# Side-chain substitutions in a minibinder against a GNAT acetyltransferase

The target was a GNAT-family acetyltransferase from Eubacteriales.

Target sequence: MQKNGQEEKNMEFREERGLNRADEEDRAVSLLCRRGLLAHVDMIEAVRRKNAQILYACEDGVMIYETDSRTCMIAADNLEPCRNILKKNTYHQFAVHNRELAEEIQKEYHFSTSVATSQAAWMKEEPPAFDDSGIIRLKPEHAKEVCSHYTTMEDPGEYVEELISRGQMWGMFQNGNLAGFVGEHLEGSMGLLEVVPEYRRQGIGFRLEAYLIRRFVEQGRIPFCQIIEGNDESMNLQKKLGMEVAAPPTWWLFD

Starting binder sequence: GQDVVVFPSNIFVVIYEDYLFVFMEGEFRRVRLSEEDERRMRRFIRNPRRNRDALIDLLERLLRDDRDFADRLARQIRRDLR

Predicted complex (target, then binder):
Amino acid sequence: MQKNGQEEKNMEFREERGLNRADEEDRAVSLLCRRGLLAHVDMIEAVRRKNAQILYACEDGVMIYETDSRTCMIAADNLEPCRNILKKNTYHQFAVHNRELAEEIQKEYHFSTSVATSQAAWMKEEPPAFDDSGIIRLKPEHAKEVCSHYTTMEDPGEYVEELISRGQMWGMFQNGNLAGFVGEHLEGSMGLLEVVPEYRRQGIGFRLEAYLIRRFVEQGRIPFCQIIEGNDESMNLQKKLGMEVAAPPTWWLFD
Amino acid sequence: GQDVVVFPSNIFVVIYEDYLFVFMEGEFRRVRLSEEDERRMRRFIRNPRRNRDALIDLLERLLRDDRDFADRLARQIRRDLR
Repeated sequence: MQKNGQEEKNMEFREERGLNRADEEDRAVSLLCRRGLLAHVDMIEAVRRKNAQILYACEDGVMIYETDSRTCMIAADNLEPCRNILKKNTYHQFAVHNRELAEEIQKEYHFSTSVATSQAAWMKEEPPAFDDSGIIRLKPEHAKEVCSHYTTMEDPGEYVEELISRGQMWGMFQNGNLAGFVGEHLEGSMGLLEVVPEYRRQGIGFRLEAYLIRRFVEQGRIPFCQIIEGNDESMNLQKKLGMEVAAPPTWWLFD
Repeated sequence: GQDVVVFPSNIFVVIYEDYLFVFMEGEFRRVRLSEEDERRMRRFIRNPRRNRDALIDLLERLLRDDRDFADRLARQIRRDLR
């Protein structure tokens, strides 16, 4: 039995229990969609994957904790509704969908790193068409070679090993040699894309990411990535693939 | 850009440019809209109760390749907008 009211219920949410877990998740996703589907795919997909604790969800904003990456993700007008949560808990990484909020959090936590990213997502119904020959899921024996080519992160070994153990990394092999790789980050974005130097300019990066886009679309997911500000190579690749880029940045805060 | 409507059972519909996203029970479907279907859908979701039957007919046609999802969606919208 549902109310016959004309007003949407999203901003009448009360702290008292009137909703089960599934209803809270659906409500959080609907609130994020109202703020902008493209700009909030990271948070929407974290909730849809059942990998988010919903810390706060109302008309004024949504705050979640993505448990695999241990990332607090915030899309809100201000921090007032979540100040008690921030007082009671210590978080070591944030993804913030508002510059003013990101600056406020950085000042409070004294994070040494603040990185602006552009979120891009595959909004199309059909996955891209491409040649996926030679692409396989990576195994633990591939971790050392991946780490020798992945320099975006300092000391990536444990992270790469974890992603491989989760089945979240893929590689393209030519004549038995690793030519490039791609992965799903713990928070669900596509990344770790690298083409081994002697295999570059053969479209391998395009094929690797297109393969992952297809896998995610076929799984009923919205593929997305975070393009670090100034990374023209990645931006150009996303445009060539046909990804849509969100206008407002996302700010990543960490030490 | 974007229009959103939320139904009492937390079914919600998002129109992003010419793509329709329909969310129900943690699943979603996306469909590319013709110009005519986009105009109709945007009009219907501005007053979904008044346009209930037309909205359902349009959704069932757009999602005809996934009968199970479309049938569950139609049933739930009828319940929500009784």

All structures and effects on binding described here came from computational prediction, and none was measured in a laboratory.

## 1. Arg30 to His

Changing binder Arg30, on strand 4, to His reduced predicted binding. Arginine had hydrogen-bonded to the backbone of target Trp122, Lys124 and Arg221, bridging two loops. Histidine bonded only to the backbone of target Lys124 and Glu125, the pose shifted, and binder Arg32 lost its backbone bond to Glu125. The shorter side chain probably could not span both loops.

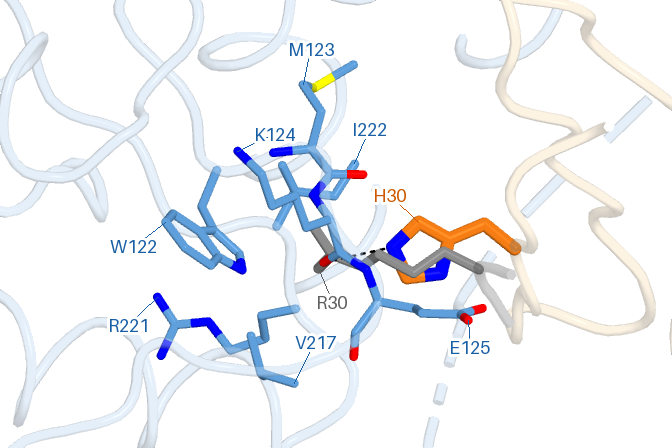
Binder Arg30 (gray) to His (orange), with target residues in blue, including Trp122, Lys124, Glu125 and Arg221. Only one of the repeated predictions is pictured each time, with dashes for its possible hydrogen bonds; the text goes by what most predictions agree on, which may be fewer bonds.

## 2. Gly26 to Arg

Arg in place of Gly26, in a binder loop, caused a large predicted loss. The backbone hydrogen bond to target Arg48 survived, but the new side chain lay against target Lys50. Repulsion between the two positive charges was a likely cause, and the loop may also have needed glycine's flexibility.

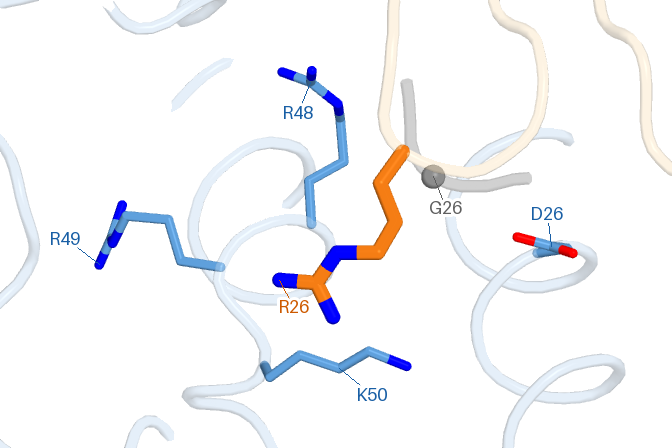
Binder Gly26 to Arg, with target Asp26, Arg48, Arg49 and Lys50.

## 3. Phe28 to Asn

The binder with strand 4 Phe28 changed to Asn underperformed in silico. The aromatic ring had rested against target Arg48, Gly220, Arg221 and Ile222, whereas asparagine only grazed the first two. A small polar group apparently could not replace that nonpolar surface.

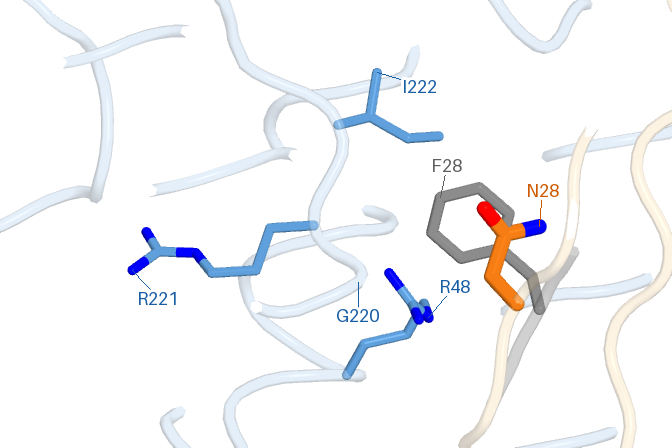
Binder Phe28 to Asn, with target Arg48, Gly220, Arg221 and Ile222.

## 4. Tyr16 to Lys

Substituting Lys for Tyr16, on binder strand 2, sharply reduced predicted binding. Tyrosine had covered target Leu38 and Met123, a hydrophobic pair that would plausibly suit a ring better than a charge. The variant could not be placed reliably on the target, so the contacts of lysine remained unknown.

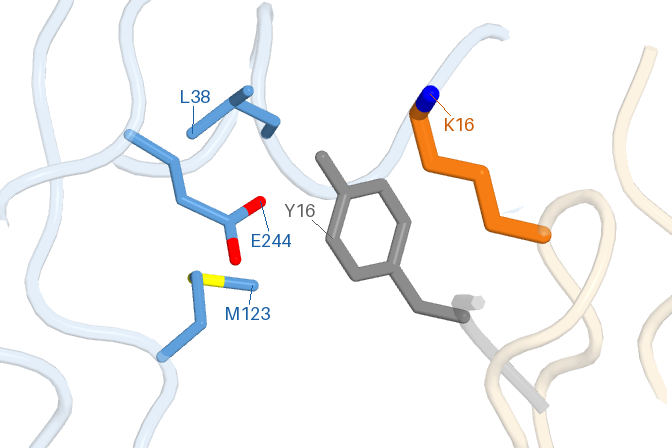
Binder Tyr16 to Lys, with target Leu38, Met123 and Glu244.

## 5. Phe28 to Met

With binder Phe28 changed to Met, predicted binding improved. Of the ring's four target partners, methionine kept only Ile222, but binder Phe21 now reached that residue too. A flexible nonpolar chain may have let both side chains settle around the isoleucine. This variant became the best design so far.

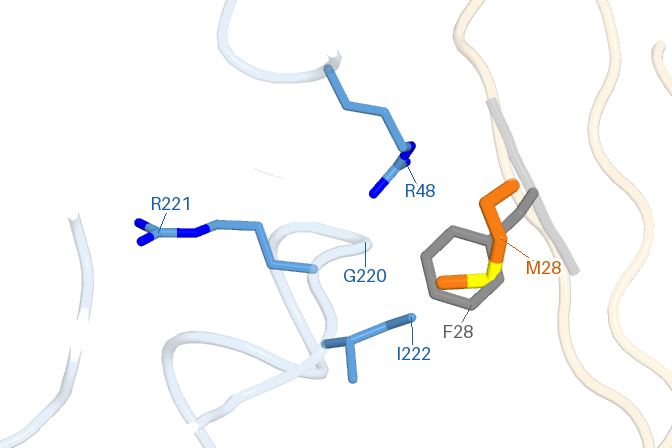
Binder Phe28 to Met, with target Arg48, Gly220, Arg221 and Ile222.

## 6. Met28 to His

Replacing the binder's new Met28 with His brought a large predicted loss. Histidine hydrogen-bonded to target Arg48 and the backbone of Gly220, but gave up the contact with target Ile222. As with asparagine, the result suggested that nonpolar packing on Ile222 mattered here, and that added hydrogen bonds did not compensate for it.

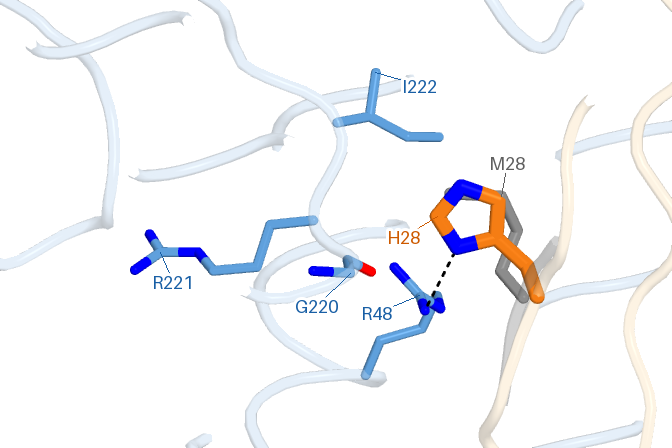
Binder Met28 to His, with target Arg48, Gly220, Arg221 and Ile222.

## 7. Ile15 to Val

Shortening Ile15 to Val, on binder strand 2, left predicted binding essentially unchanged. Neither residue made lasting contact with the target, and both are branched hydrophobic residues well suited to a strand. Ile15 was retained.

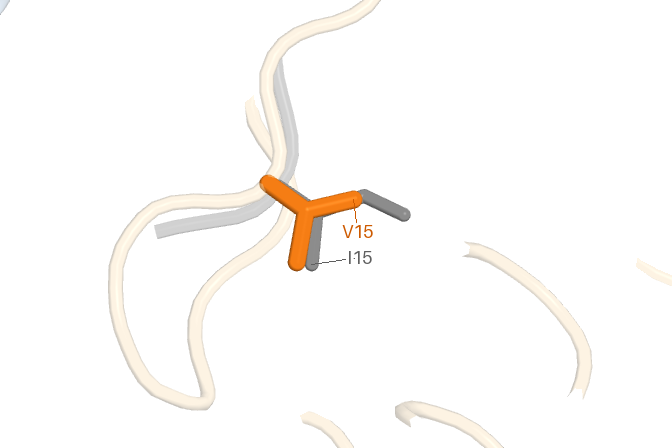
Binder Ile15 to Val, with no target residue near enough to show.

## 8. Met28 to Asp

Asp in place of binder Met28 greatly reduced predicted binding. The packing against target Ile222 disappeared, aspartate found no consistent partner, and the binder adopted a different pose. Despite the target arginines near the original position, a short charged side chain seemed a poor substitute for a hydrophobic one.

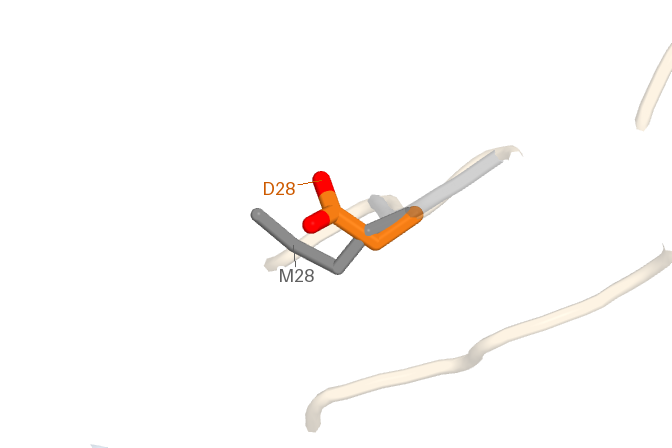
Binder Met28 to Asp, with the previous binder overlaid on the new pose and no target residue near enough to show.

## 9. Val14 to Met

The Val14 to Met variant, altered on binder strand 2, underperformed in silico by a wide margin. Both side chains contacted target Cys33 and Leu37. Elsewhere, binder Met28 gained target Arg48, but binder Val4 and Phe21 lost target Arg34 and Ile222, respectively. The longer chain may have crowded a snug site and disturbed the surrounding packing.

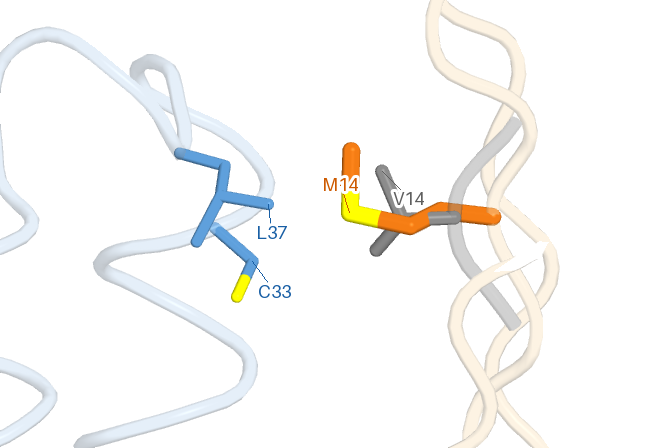
Binder Val14 to Met, with target Cys33 and Leu37.

## 10. Arg30 to Gln

Exchanging binder Arg30 for Gln produced a large predicted loss. Glutamine hydrogen-bonded to the backbone of target Met123 and Lys124 but, like histidine, missed Trp122 and Arg221. Both results pointed to a need for length and positive charge, which suit backbone carbonyl oxygens.

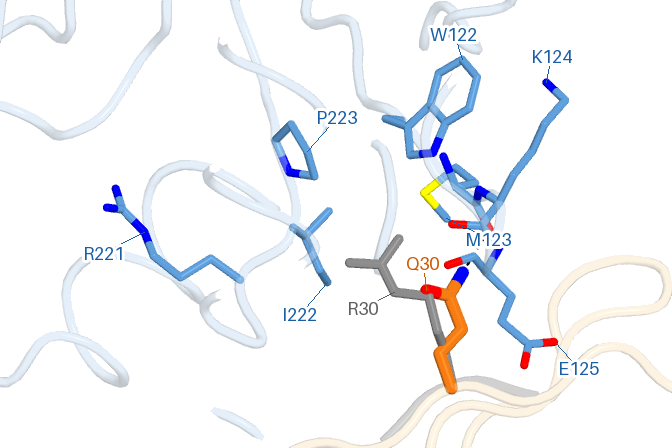
Binder Arg30 to Gln, with target residues including Trp122, Met123, Lys124 and Arg221.

## 11. Glu17 to Leu

When Glu17, in a binder loop, became Leu, predicted binding was reduced. The substitution removed a negative charge near target Glu244, which leucine only brushed. Several contacts rearranged, with binder Asn10 gaining a hydrogen bond to target Asp23 and binder Gly26 losing its bond to target Arg48. The local contacts did not explain the loss, though exposing a nonpolar side chain may have contributed.

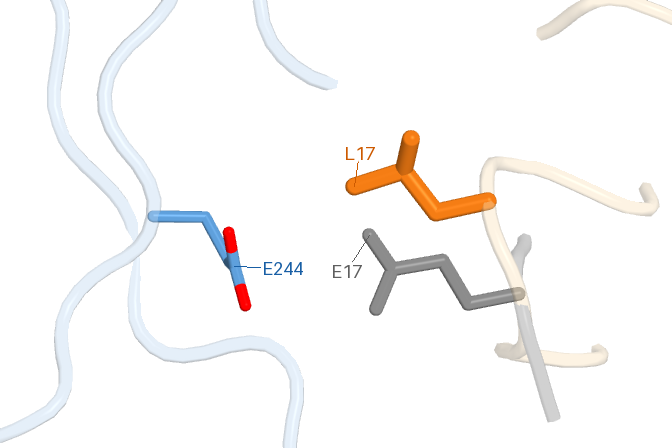
Binder Glu17 to Leu, with target Glu244.

## 12. Val4 to Ile

Enlarging Val4 to Ile, on binder strand 1, gave a predicted gain. Valine had leaned on target Arg34, and isoleucine reached Cys33 in the same helix as well. Binder Asn10 also picked up a contact with target Arg27. The extra carbon probably filled spare room along the helix, and Ile4 joined Met28 in the best design so far.

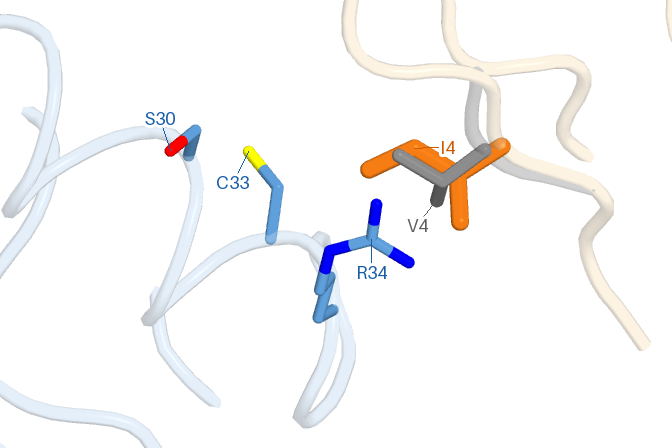
Binder Val4 to Ile, with target Ser30, Cys33 and Arg34.

## 13. Val31 to Asn

Changing Val31 to Asn, on binder strand 4, reduced predicted binding. Either residue made only glancing contact with target Glu125. Farther away, binder Val6 and Asn10 lost their packing on target Arg34 and Arg27, and binder Tyr16 lost a hydrogen bond to target Glu244. Asparagine favors strands less than valine does, so it may have acted indirectly by unsettling the sheet.

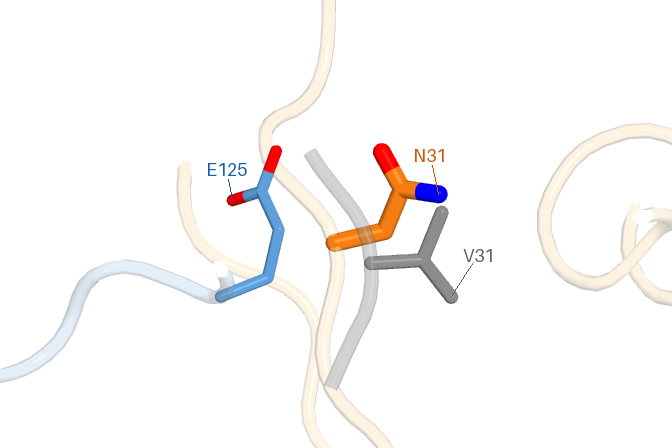
Binder Val31 to Asn, with target Glu125.

## 14. Phe12 to Ala

With strand 2 Phe12 trimmed to Ala, the binder outperformed the best design so far in silico. Alanine kept the contacts with target Ser30 and Cys33 and gave up Val29. Meanwhile, binder Asn10 gained packing and a hydrogen bond with target Ser30, and binder Phe23 reached target Leu37. Removing the ring plausibly let its neighbors fit more closely, and Ala12 was carried forward.

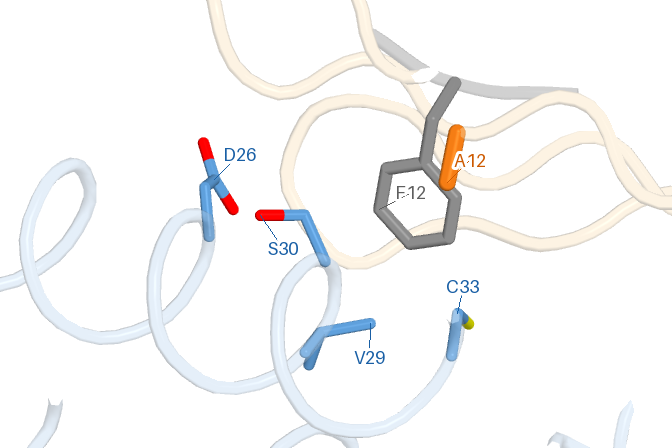
Binder Phe12 to Ala, with target Asp26, Val29, Ser30 and Cys33.

## 15. Arg30 to Lys

After binder Arg30 was changed to Lys, predicted binding was about the same. Lysine kept the hydrogen bonds to the backbone of target Trp122 and Lys124, though not Arg221. This suggested that a long cationic chain reaching Trp122 mattered more than bridging both loops. Arg30 stayed in place.

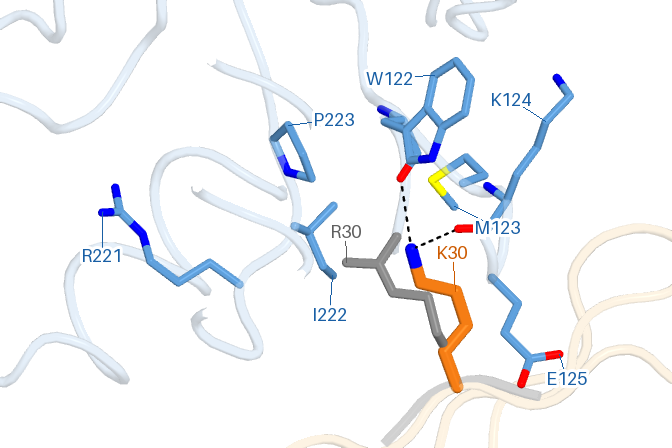
Binder Arg30 to Lys, with target residues including Trp122, Lys124 and Arg221.

## The final design and what the target favors

The best design overall came from trial 14 and combined Val4 to Ile, Phe12 to Ala and Phe28 to Met. It far outperformed the starting binder in silico, and its interface was predicted with confidence.

Final binder sequence: GQDIVVFPSNIAVVIYEDYLFVFMEGEMRRVRLSEEDERRMRRFIRNPRRNRDALIDLLERLLRDDRDFADRLARQIRRDLR

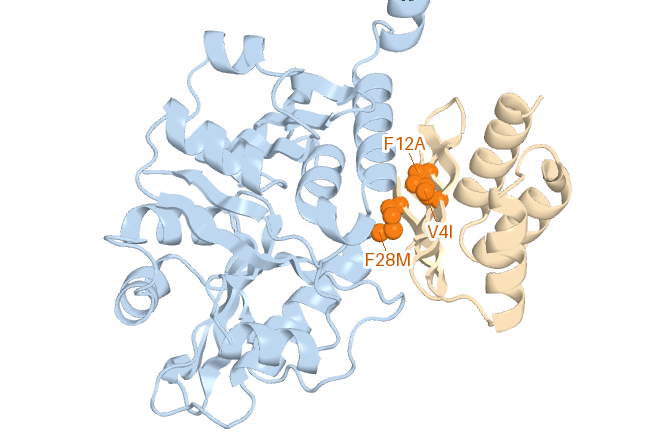
The final complex, with the target in pale blue, the binder in pale orange and the side chains that differ from the start as orange spheres.

Along the target surface from Ser30 to Leu37, the predictions favored nonpolar binder side chains of closely matched size: Ile at position 4, Ala at 12 and Val at 14. Binder Tyr16, Phe21 and Phe23 added aromatic packing over target residues including Leu37, Leu38 and Met123, although only Tyr16 was varied. At the target loops, the predictions favored a flexible hydrophobic residue at binder position 28, against target Ile222, and Arg or Lys at binder position 30, bonding to the backbone of target Trp122 and Lys124.

On the binder, the predictions disfavored extra bulk at positions 12 and 14, polar or charged residues at 28, and shorter neutral ones at 30. They also argued against Lys at 16, Leu at 17, Asn at 31, and Arg at 26 beside target Lys50.